# Mutating a nanobody against an L,D-transpeptidase domain

Target, an L,D-TPase catalytic domain-containing protein: MPNYQIYIYTASRLLELYKDNQRIRSYPIAVGKKSTPTPPGNYYIATKTMQPGGVFGTRWLGLSIPYYGIHGTNNPMSIGQAVSKGCIRMYNHDVEELYQIIETETPVIIQA

Starting nanobody (both chains are numbered sequentially): EVQLVESGGGLVQAGGSLRLSCVASGIIFGLGMMAWYRQPPGNERDWVATILGFNLYYADSVKGRFTVSRDNAKNTLYLQMNSLEPEDTATYYCWDVDRQIWGQGTLVTVSS

The predicted pose of the binder on its target:
């Protein structure tokens, strides 16, 4: 069975998807602003939700740390910026692809 | 059986206020993701507000006039609507995002 891992680099505002230790995707993201930073750490995908709507766009991938997630957006101009309240934003089409590929318990490593 | 039931709709004069309630049965809301949507006559359902944990999110058209909140002791989600305008006329729906459950809706009519 393939092993997926998600790496999030808050300084470069990139999310990378690994399959069996090989990077297969790289996505631009928005991250938390200075006053509400995206917390570094080792997490996993705890929940998956279709169509959360509003600021969360088309998909929600909840992290093992409560109230944080990887999600879509209703403001695609924000992608690439440090502007959120701490969640990771993706273009809707990118998070839809990621959502299809990964399952709950997929590791998520967040670092600078 | 899980149900969401909205109440508090009605006819109100422009500039007035209403408070909508959404009561859950068969589940406990907790601090999960809950939202309000509205459907103006002859139009699609539009996002209004979302609560996740203690974080509140609003559509631009309602910011400063509407407040979403919840009372977990009463298992109830609220939408306080102030400074109502005729454009706020719609059926308002409660949405449990995590469970993908809609309420039946409550009609709000704002007369000029």

All structures and binding outcomes described here were predicted by computer, and none was measured.

1. V97L, D98L and Q100E, all in the binder's CDR3, made the modelled interface deteriorate. Leu97 kept valine's contact with target Pro52, reached Trp60 and made a backbone hydrogen bond to Thr49. Leu98 rested on target Thr47, and framework Tyr37 gained a hydrogen bond to the Pro52 backbone. Glu100 lay against Thr49 but lacked glutamine's bond to the target Met50 backbone. That loss may have mattered, since a charged glutamate cannot donate a hydrogen bond as an amide does. The starting design remained the incumbent.

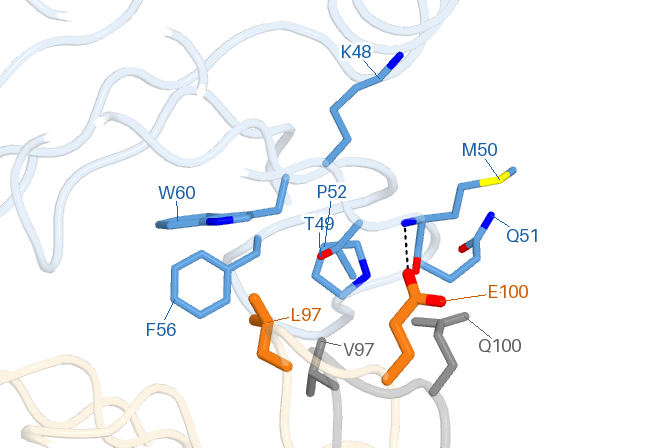
V97L and Q100E near target Thr49, Met50, Pro52 and Trp60, with old side chains gray, new ones orange and target residues blue. Throughout, dashed lines are the polar contacts of just the one model drawn; the text follows the consensus of the predictions, so the two can differ.

2. With L56T and V97G, the modelled interface deteriorated sharply, and no reliable pose emerged. In the incumbent, Leu56 of CDR2 made a backbone hydrogen bond to target Lys85, and Val97 rested on target Pro52. Glycine removed that nonpolar side chain and may have loosened CDR3, though its effect could not be separated from threonine's.

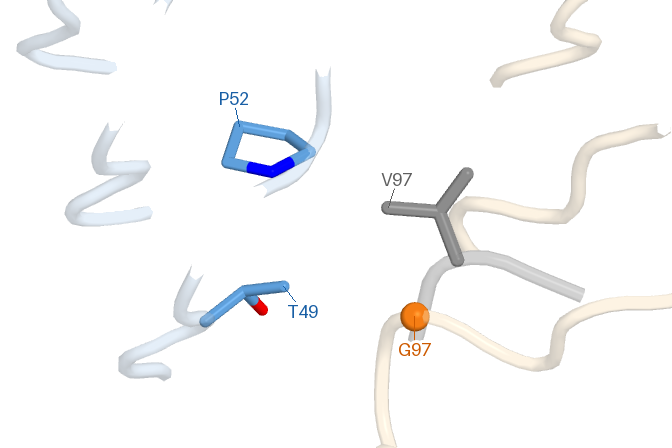
V97G beside target Thr49 and Pro52.

3. The candidate carrying L31V, G53D and V97I showed a large deterioration of the modelled interface. It could not be placed with confidence, so only the old contacts offered clues. Leu31 of CDR1 had leaned on target Tyr67, binder Gly53 had grazed the same ring, and Val97 had met Pro52. A shorter side chain and a new charge beside Tyr67 were both plausible liabilities.

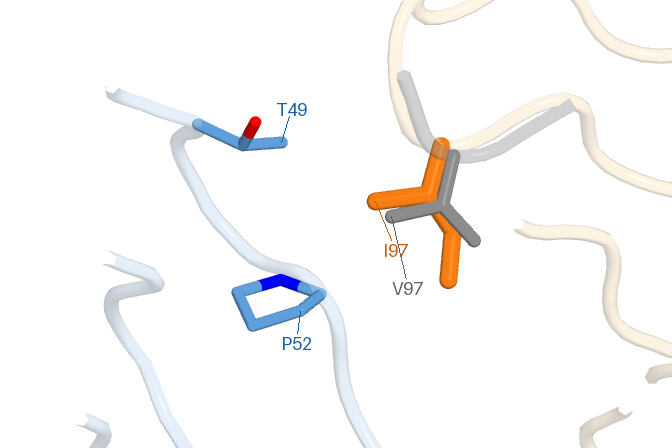
V97I near target Thr49 and Pro52, with the variant overlaid on the incumbent's pose.

4. T50D, L52E and G53P together caused the modelled interface to deteriorate severely, leaving no dependable pose. Binder Thr50 had touched target Phe56, while Leu52 had nestled against Phe56, Trp60 and Tyr67. Burying two carboxylates among these aromatic rings would probably be costly, and proline may also have constrained the CDR2 backbone.

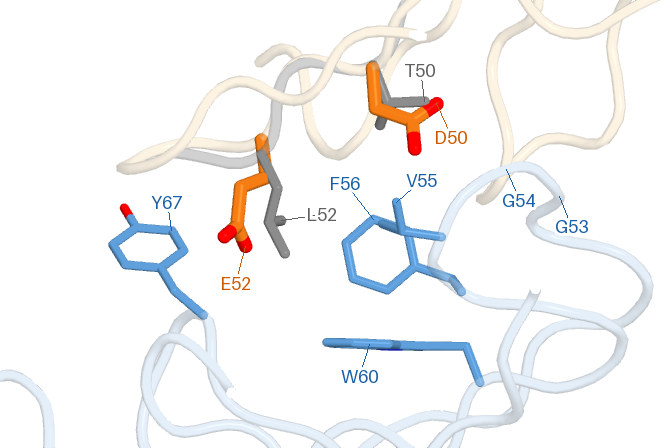
L52E and T50D near target Phe56, Trp60 and Tyr67, with the variant overlaid on the incumbent's pose.

5. Pairing L52S with L56V also brought a large deterioration of the modelled interface, whose arrangement became uncertain. Serine added no charge, but it was small and polar, and unlikely to cover target Phe56, Trp60 and Tyr67 as Leu52 had. Valine might also have disturbed the backbone that bonded to target Lys85.

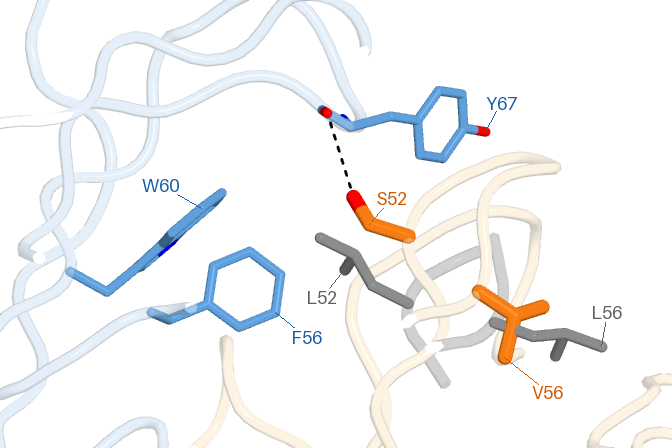
L52S and L56V with target Phe56, Trp60 and Tyr67.

6. After Y57I and Q100D, the modelled interface deteriorated greatly and the binder had no convincing placement. Tyr57 of CDR2 had spread across target Val55, Phe56 and Lys85, which isoleucine, lacking a flat ring, might not manage. Aspartate was shorter than Gln100 and poorly suited to replace its hydrogen bond to the target Met50 backbone.

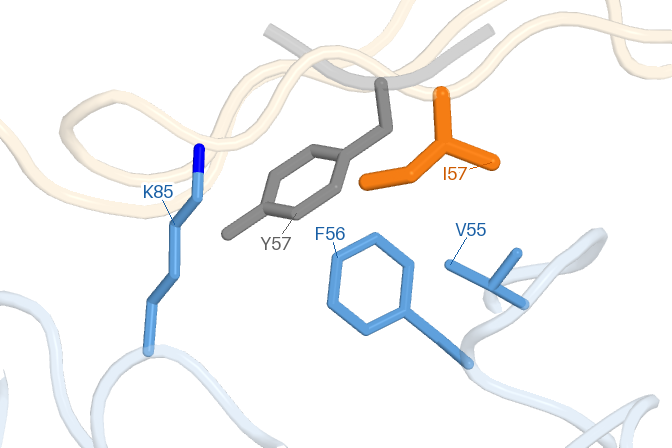
Y57I beside target Val55, Phe56 and Lys85.

7. T50V and V97I led to a steep deterioration of the modelled interface, again without a trustworthy pose. Both mutations were conservative: one exchanged a hydroxyl for a methyl group next to target Phe56, and the other added a carbon next to target Pro52. The old contacts did not explain so large an effect.

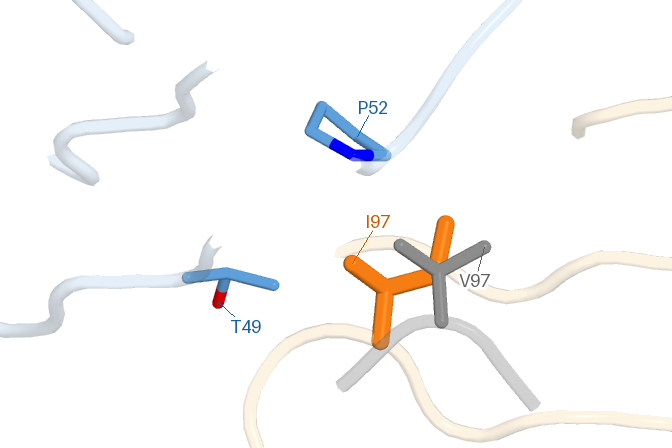
V97I with target Thr49 and Pro52.

8. D98S and Q100R left the modelled interface about level with the incumbent's. Ser98, like the aspartate before it, only brushed the target. Arg100 lay on target Thr49 and bonded to the backbone of Lys48 instead of Met50. Binder Trp95 and Val97 also engaged Thr49, and framework Trp47 traded target Val55 for Gly53. However, Leu31 left Tyr67 and Leu56 lost its bond to Lys85. Gains and losses appeared to cancel, and the starting design was kept.

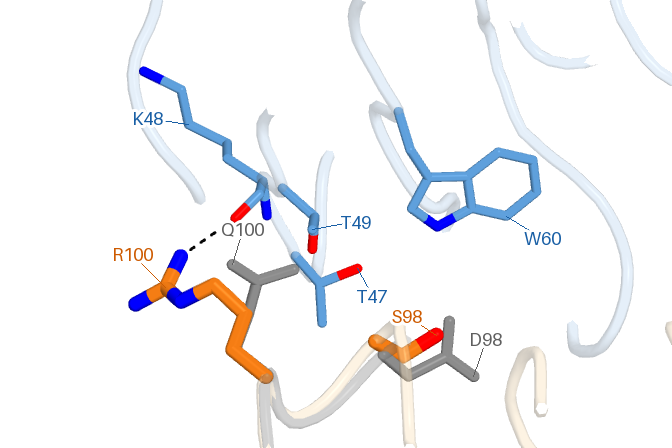
Q100R and D98S near target Thr47, Lys48, Thr49 and Trp60, with the old binder overlaid on the new pose.

9. The modelled interface deteriorated markedly with L56A and V97M. Ala56 retained the bond to target Lys85, as a backbone interaction allows. Met97 extended beyond target Pro52 to Thr49 and Trp60, and binder Tyr37 bonded to the Pro52 backbone. These contacts did not account for the decline, and touching more of the target was evidently no guarantee of a better prediction.

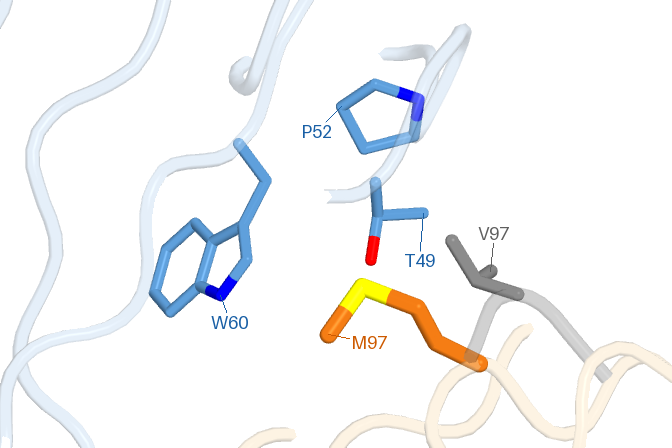
V97M against target Thr49, Pro52 and Trp60.

10. With F29S, G30N and D98L, the modelled interface improved. Position 29 of CDR1 made no lasting target contact before or after, but Asn30 added a backbone hydrogen bond to target Tyr67. Where Asp98 had only skimmed target Thr49, Leu98 settled on Trp60, a natural partner for a nonpolar side chain. Gln100 also gained contact with Thr49. D98L had been part of candidate 1, which deteriorated, so it could not be credited alone. All three mutations were carried into the new incumbent.

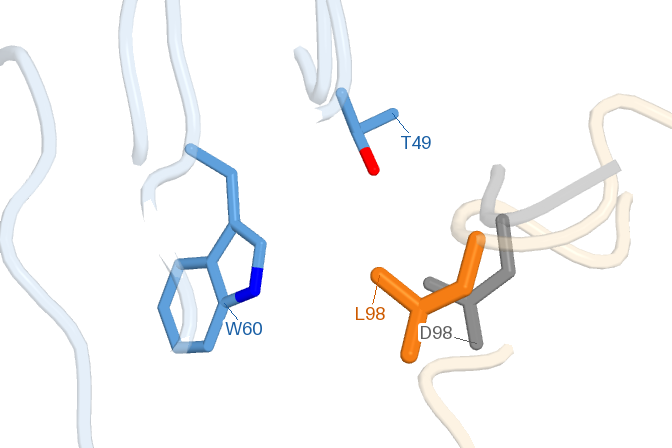
D98L beside target Thr49 and Trp60.

11. Adding G53R and W95D to that incumbent made the modelled interface deteriorate. Arg53 lay against target Tyr67, which glycine had hardly reached, and Leu31 gained a backbone hydrogen bond to the same residue. In CDR3, Trp95 had rested on target Pro52, whereas Asp95 held no stable contact. Losing a favorable pairing of aromatic and proline rings probably outweighed the additions.

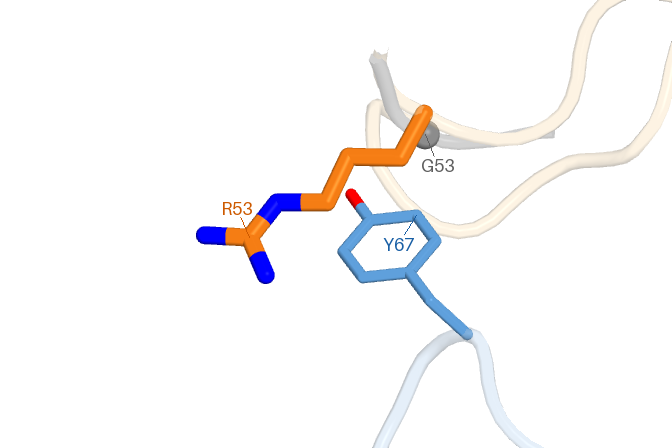
G53R beside target Tyr67.

12. L31W, Y57M and W95I produced a large deterioration of the modelled interface, and the pose was unresolved. Leu31, which lay against target Pro66 in this incumbent, became much bulkier. At the same time, the binder gave up the Tyr57 ring over target Val55, Phe56 and Lys85 and the Trp95 ring on Pro52. Methionine and isoleucine kept those sites nonpolar, suggesting that shape mattered too.

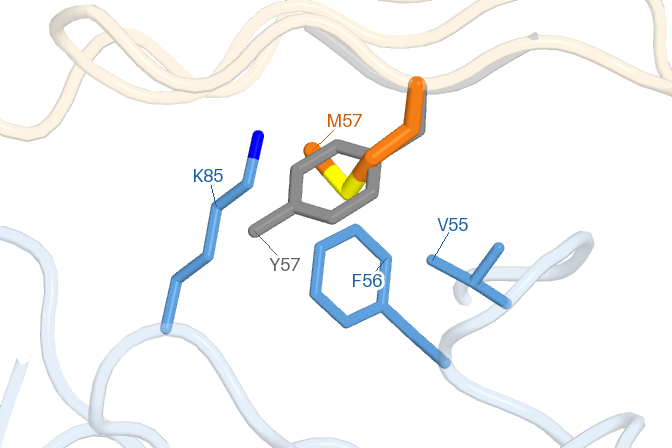
Y57M near target Val55, Phe56 and Lys85.

13. Under L31F and T50V, the modelled interface deteriorated substantially. Phe31 met target Tyr67 where leucine had met Pro66, and Val50 stayed on Phe56. Neither contact clearly explained the result. Because T50V had also been in candidate 7, the threonine hydroxyl may have had a structural role, although no candidate tested it alone.

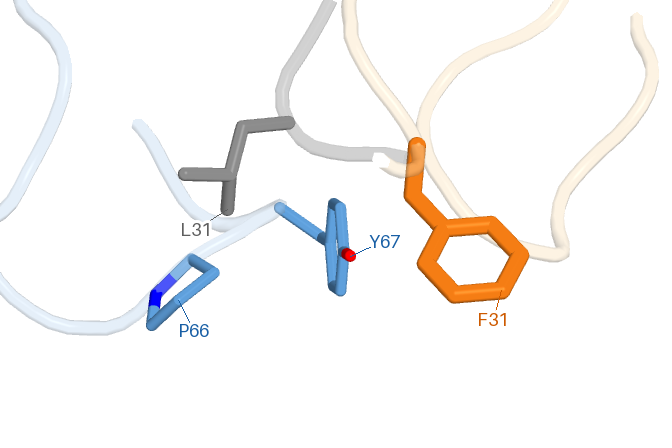
L31F with target Pro66 and Tyr67.

14. Y57R combined with W95F made the modelled interface deteriorate heavily, with no credible pose. Arginine replaced the tyrosine ring with a positive charge near target Lys85, which could have repelled it. Phenylalanine kept position 95 aromatic but offered target Pro52 a smaller surface than tryptophan had.

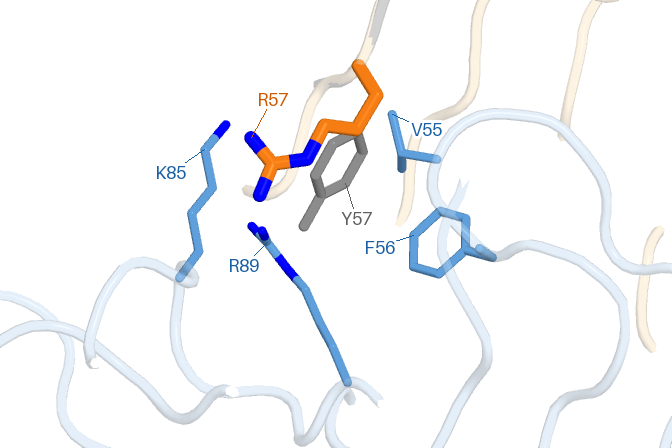
Y57R near target Val55, Phe56, Lys85 and Arg89, with the variant overlaid on the incumbent's pose.

15. The mutations N55S, Y57M and Q100D were followed by a major deterioration of the modelled interface, and the binder's position was left in doubt. Asn55 and Tyr57 had both touched target Lys85, while Gln100 had rested on Thr49 and bonded to the Met50 backbone. The substitutions may therefore have weakened the CDR2 and CDR3 footholds at once.

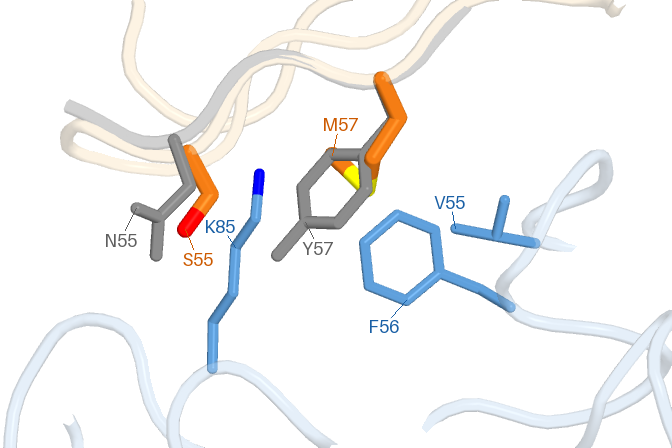
Y57M and N55S near target Val55, Phe56 and Lys85, with the variant overlaid on the incumbent's pose.

16. For L56S with Y57D, the modelled interface deteriorated drastically and no firm pose was found. Aspartate could in principle pair with target Lys85, but it could hardly replace tyrosine's cover of Val55 and Phe56. Whether Ser56 preserved the backbone bond to Lys85 could not be determined.

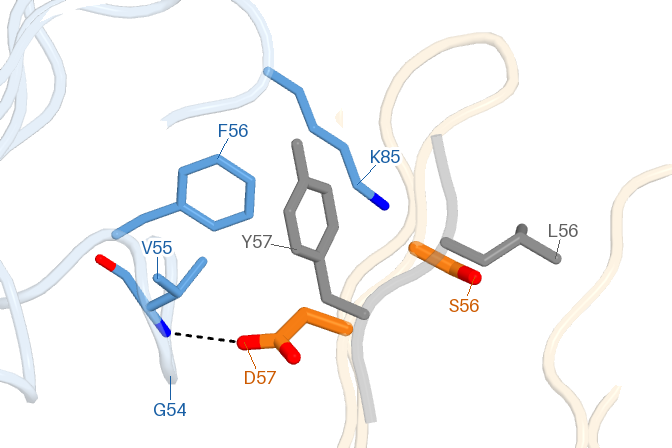
Y57D and L56S near target Gly54, Val55, Phe56 and Lys85.

17. N30W and Y57Q resulted in a pronounced deterioration of the modelled interface, without a reliable placement. Bulky tryptophan may have displaced the CDR1 backbone that bonded to target Tyr67. Glutamine at 57 was neutral but had no ring to lay across target Val55 and Phe56. Aliphatic, charged and neutral polar replacements for Tyr57 had all accompanied the loss of a pose, which pointed to a need for that ring.

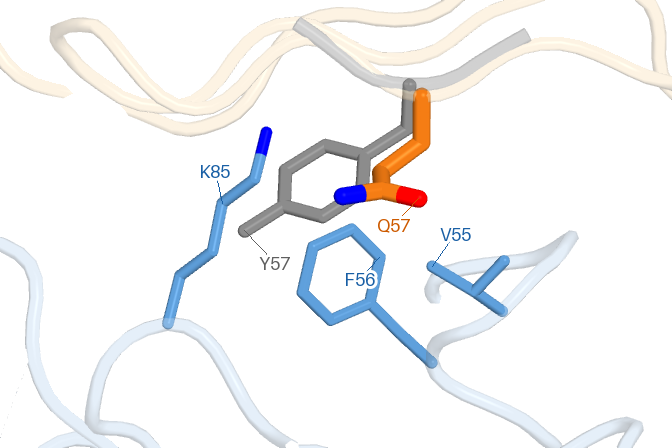
Y57Q beside target Val55, Phe56 and Lys85.

18. G32V and L98N improved the modelled interface. Val32 gave CDR1 a nonpolar contact with target Tyr67, where glycine had made no steady one. Leu98 had simply leaned on target Trp60, whereas Asn98 hydrogen-bonded to both Trp60 and Thr47 and lay against the latter. An amide can donate and accept hydrogen bonds, which probably suited this partly polar spot. Binder Tyr37 bonded to the target Pro52 backbone, Trp47 reached Gly53, and Trp95 reached Thr49. Val97 left Pro52, and Gln100 lost its bond to Met50. Both mutations were kept, with their separate contributions unknown.

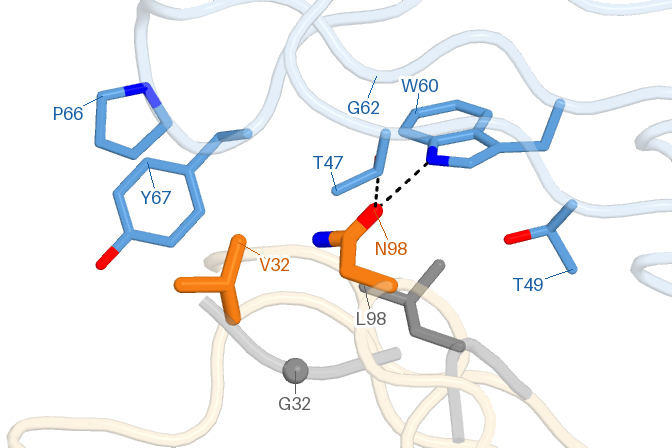
L98N and G32V with target Thr47, Thr49, Trp60, Pro66 and Tyr67.

Candidate 18 was the best design overall. It differed from the start by F29S, G30N, G32V and D98N, and its modelled interface was confidently placed and greatly improved over the original.

Final sequence: EVQLVESGGGLVQAGGSLRLSCVASGIISNLVMMAWYRQPPGNERDWVATILGFNLYYADSVKGRFTVSRDNAKNTLYLQMNSLEPEDTATYYCWDVNRQIWGQGTLVTVSS

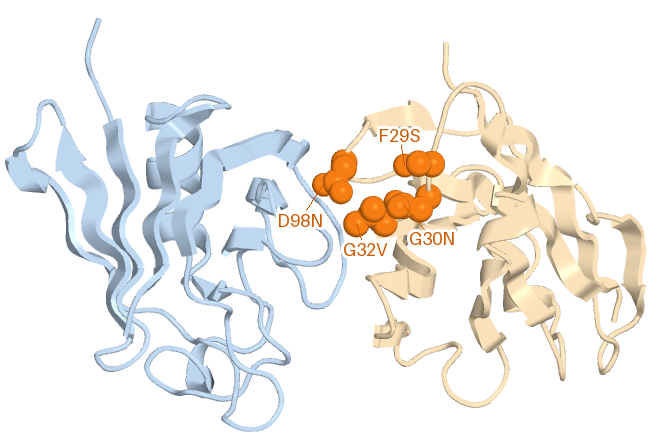
The whole final complex, with the target pale blue, the binder pale orange and side chains differing from the start shown as orange spheres.

Against this target, the predictions favored nonpolar cover for the aromatic residues Phe56, Trp60 and Tyr67. In the final design, binder Leu52 touched all three, Met33 covered Phe56 and Trp60, Thr50 met Phe56, and the small, nonpolar Val32 met Tyr67. Aromatic side chains suited the neighboring loop: binder Tyr57 lay on target Val55 and Phe56, Trp47 on Gly53 and Gly54, and Trp95 on Pro52 and Thr49. Binder Asn55 added contact with target Lys85.

Along the target strand from Thr47 to Thr49, the predictions favored hydrogen-bonding partners. Binder Asn98 bridged Thr47 and Trp60, the Val97 backbone bonded to Thr49, and Gln100 bonded to the Lys48 backbone. Nearby, binder Tyr37 bonded to the backbone of Pro52.

The predictions disfavored candidates that replaced binder Tyr57 or Trp95, made Leu52 polar or charged, put an acid at 100, or altered Leu31, Thr50, Gly53, Leu56 or Val97. Since mutations always came in groups, these remain cautions about combinations. The favored pattern preserved the existing packing, added a modest nonpolar contact at target Tyr67 and placed a neutral amide by Thr47 and Trp60.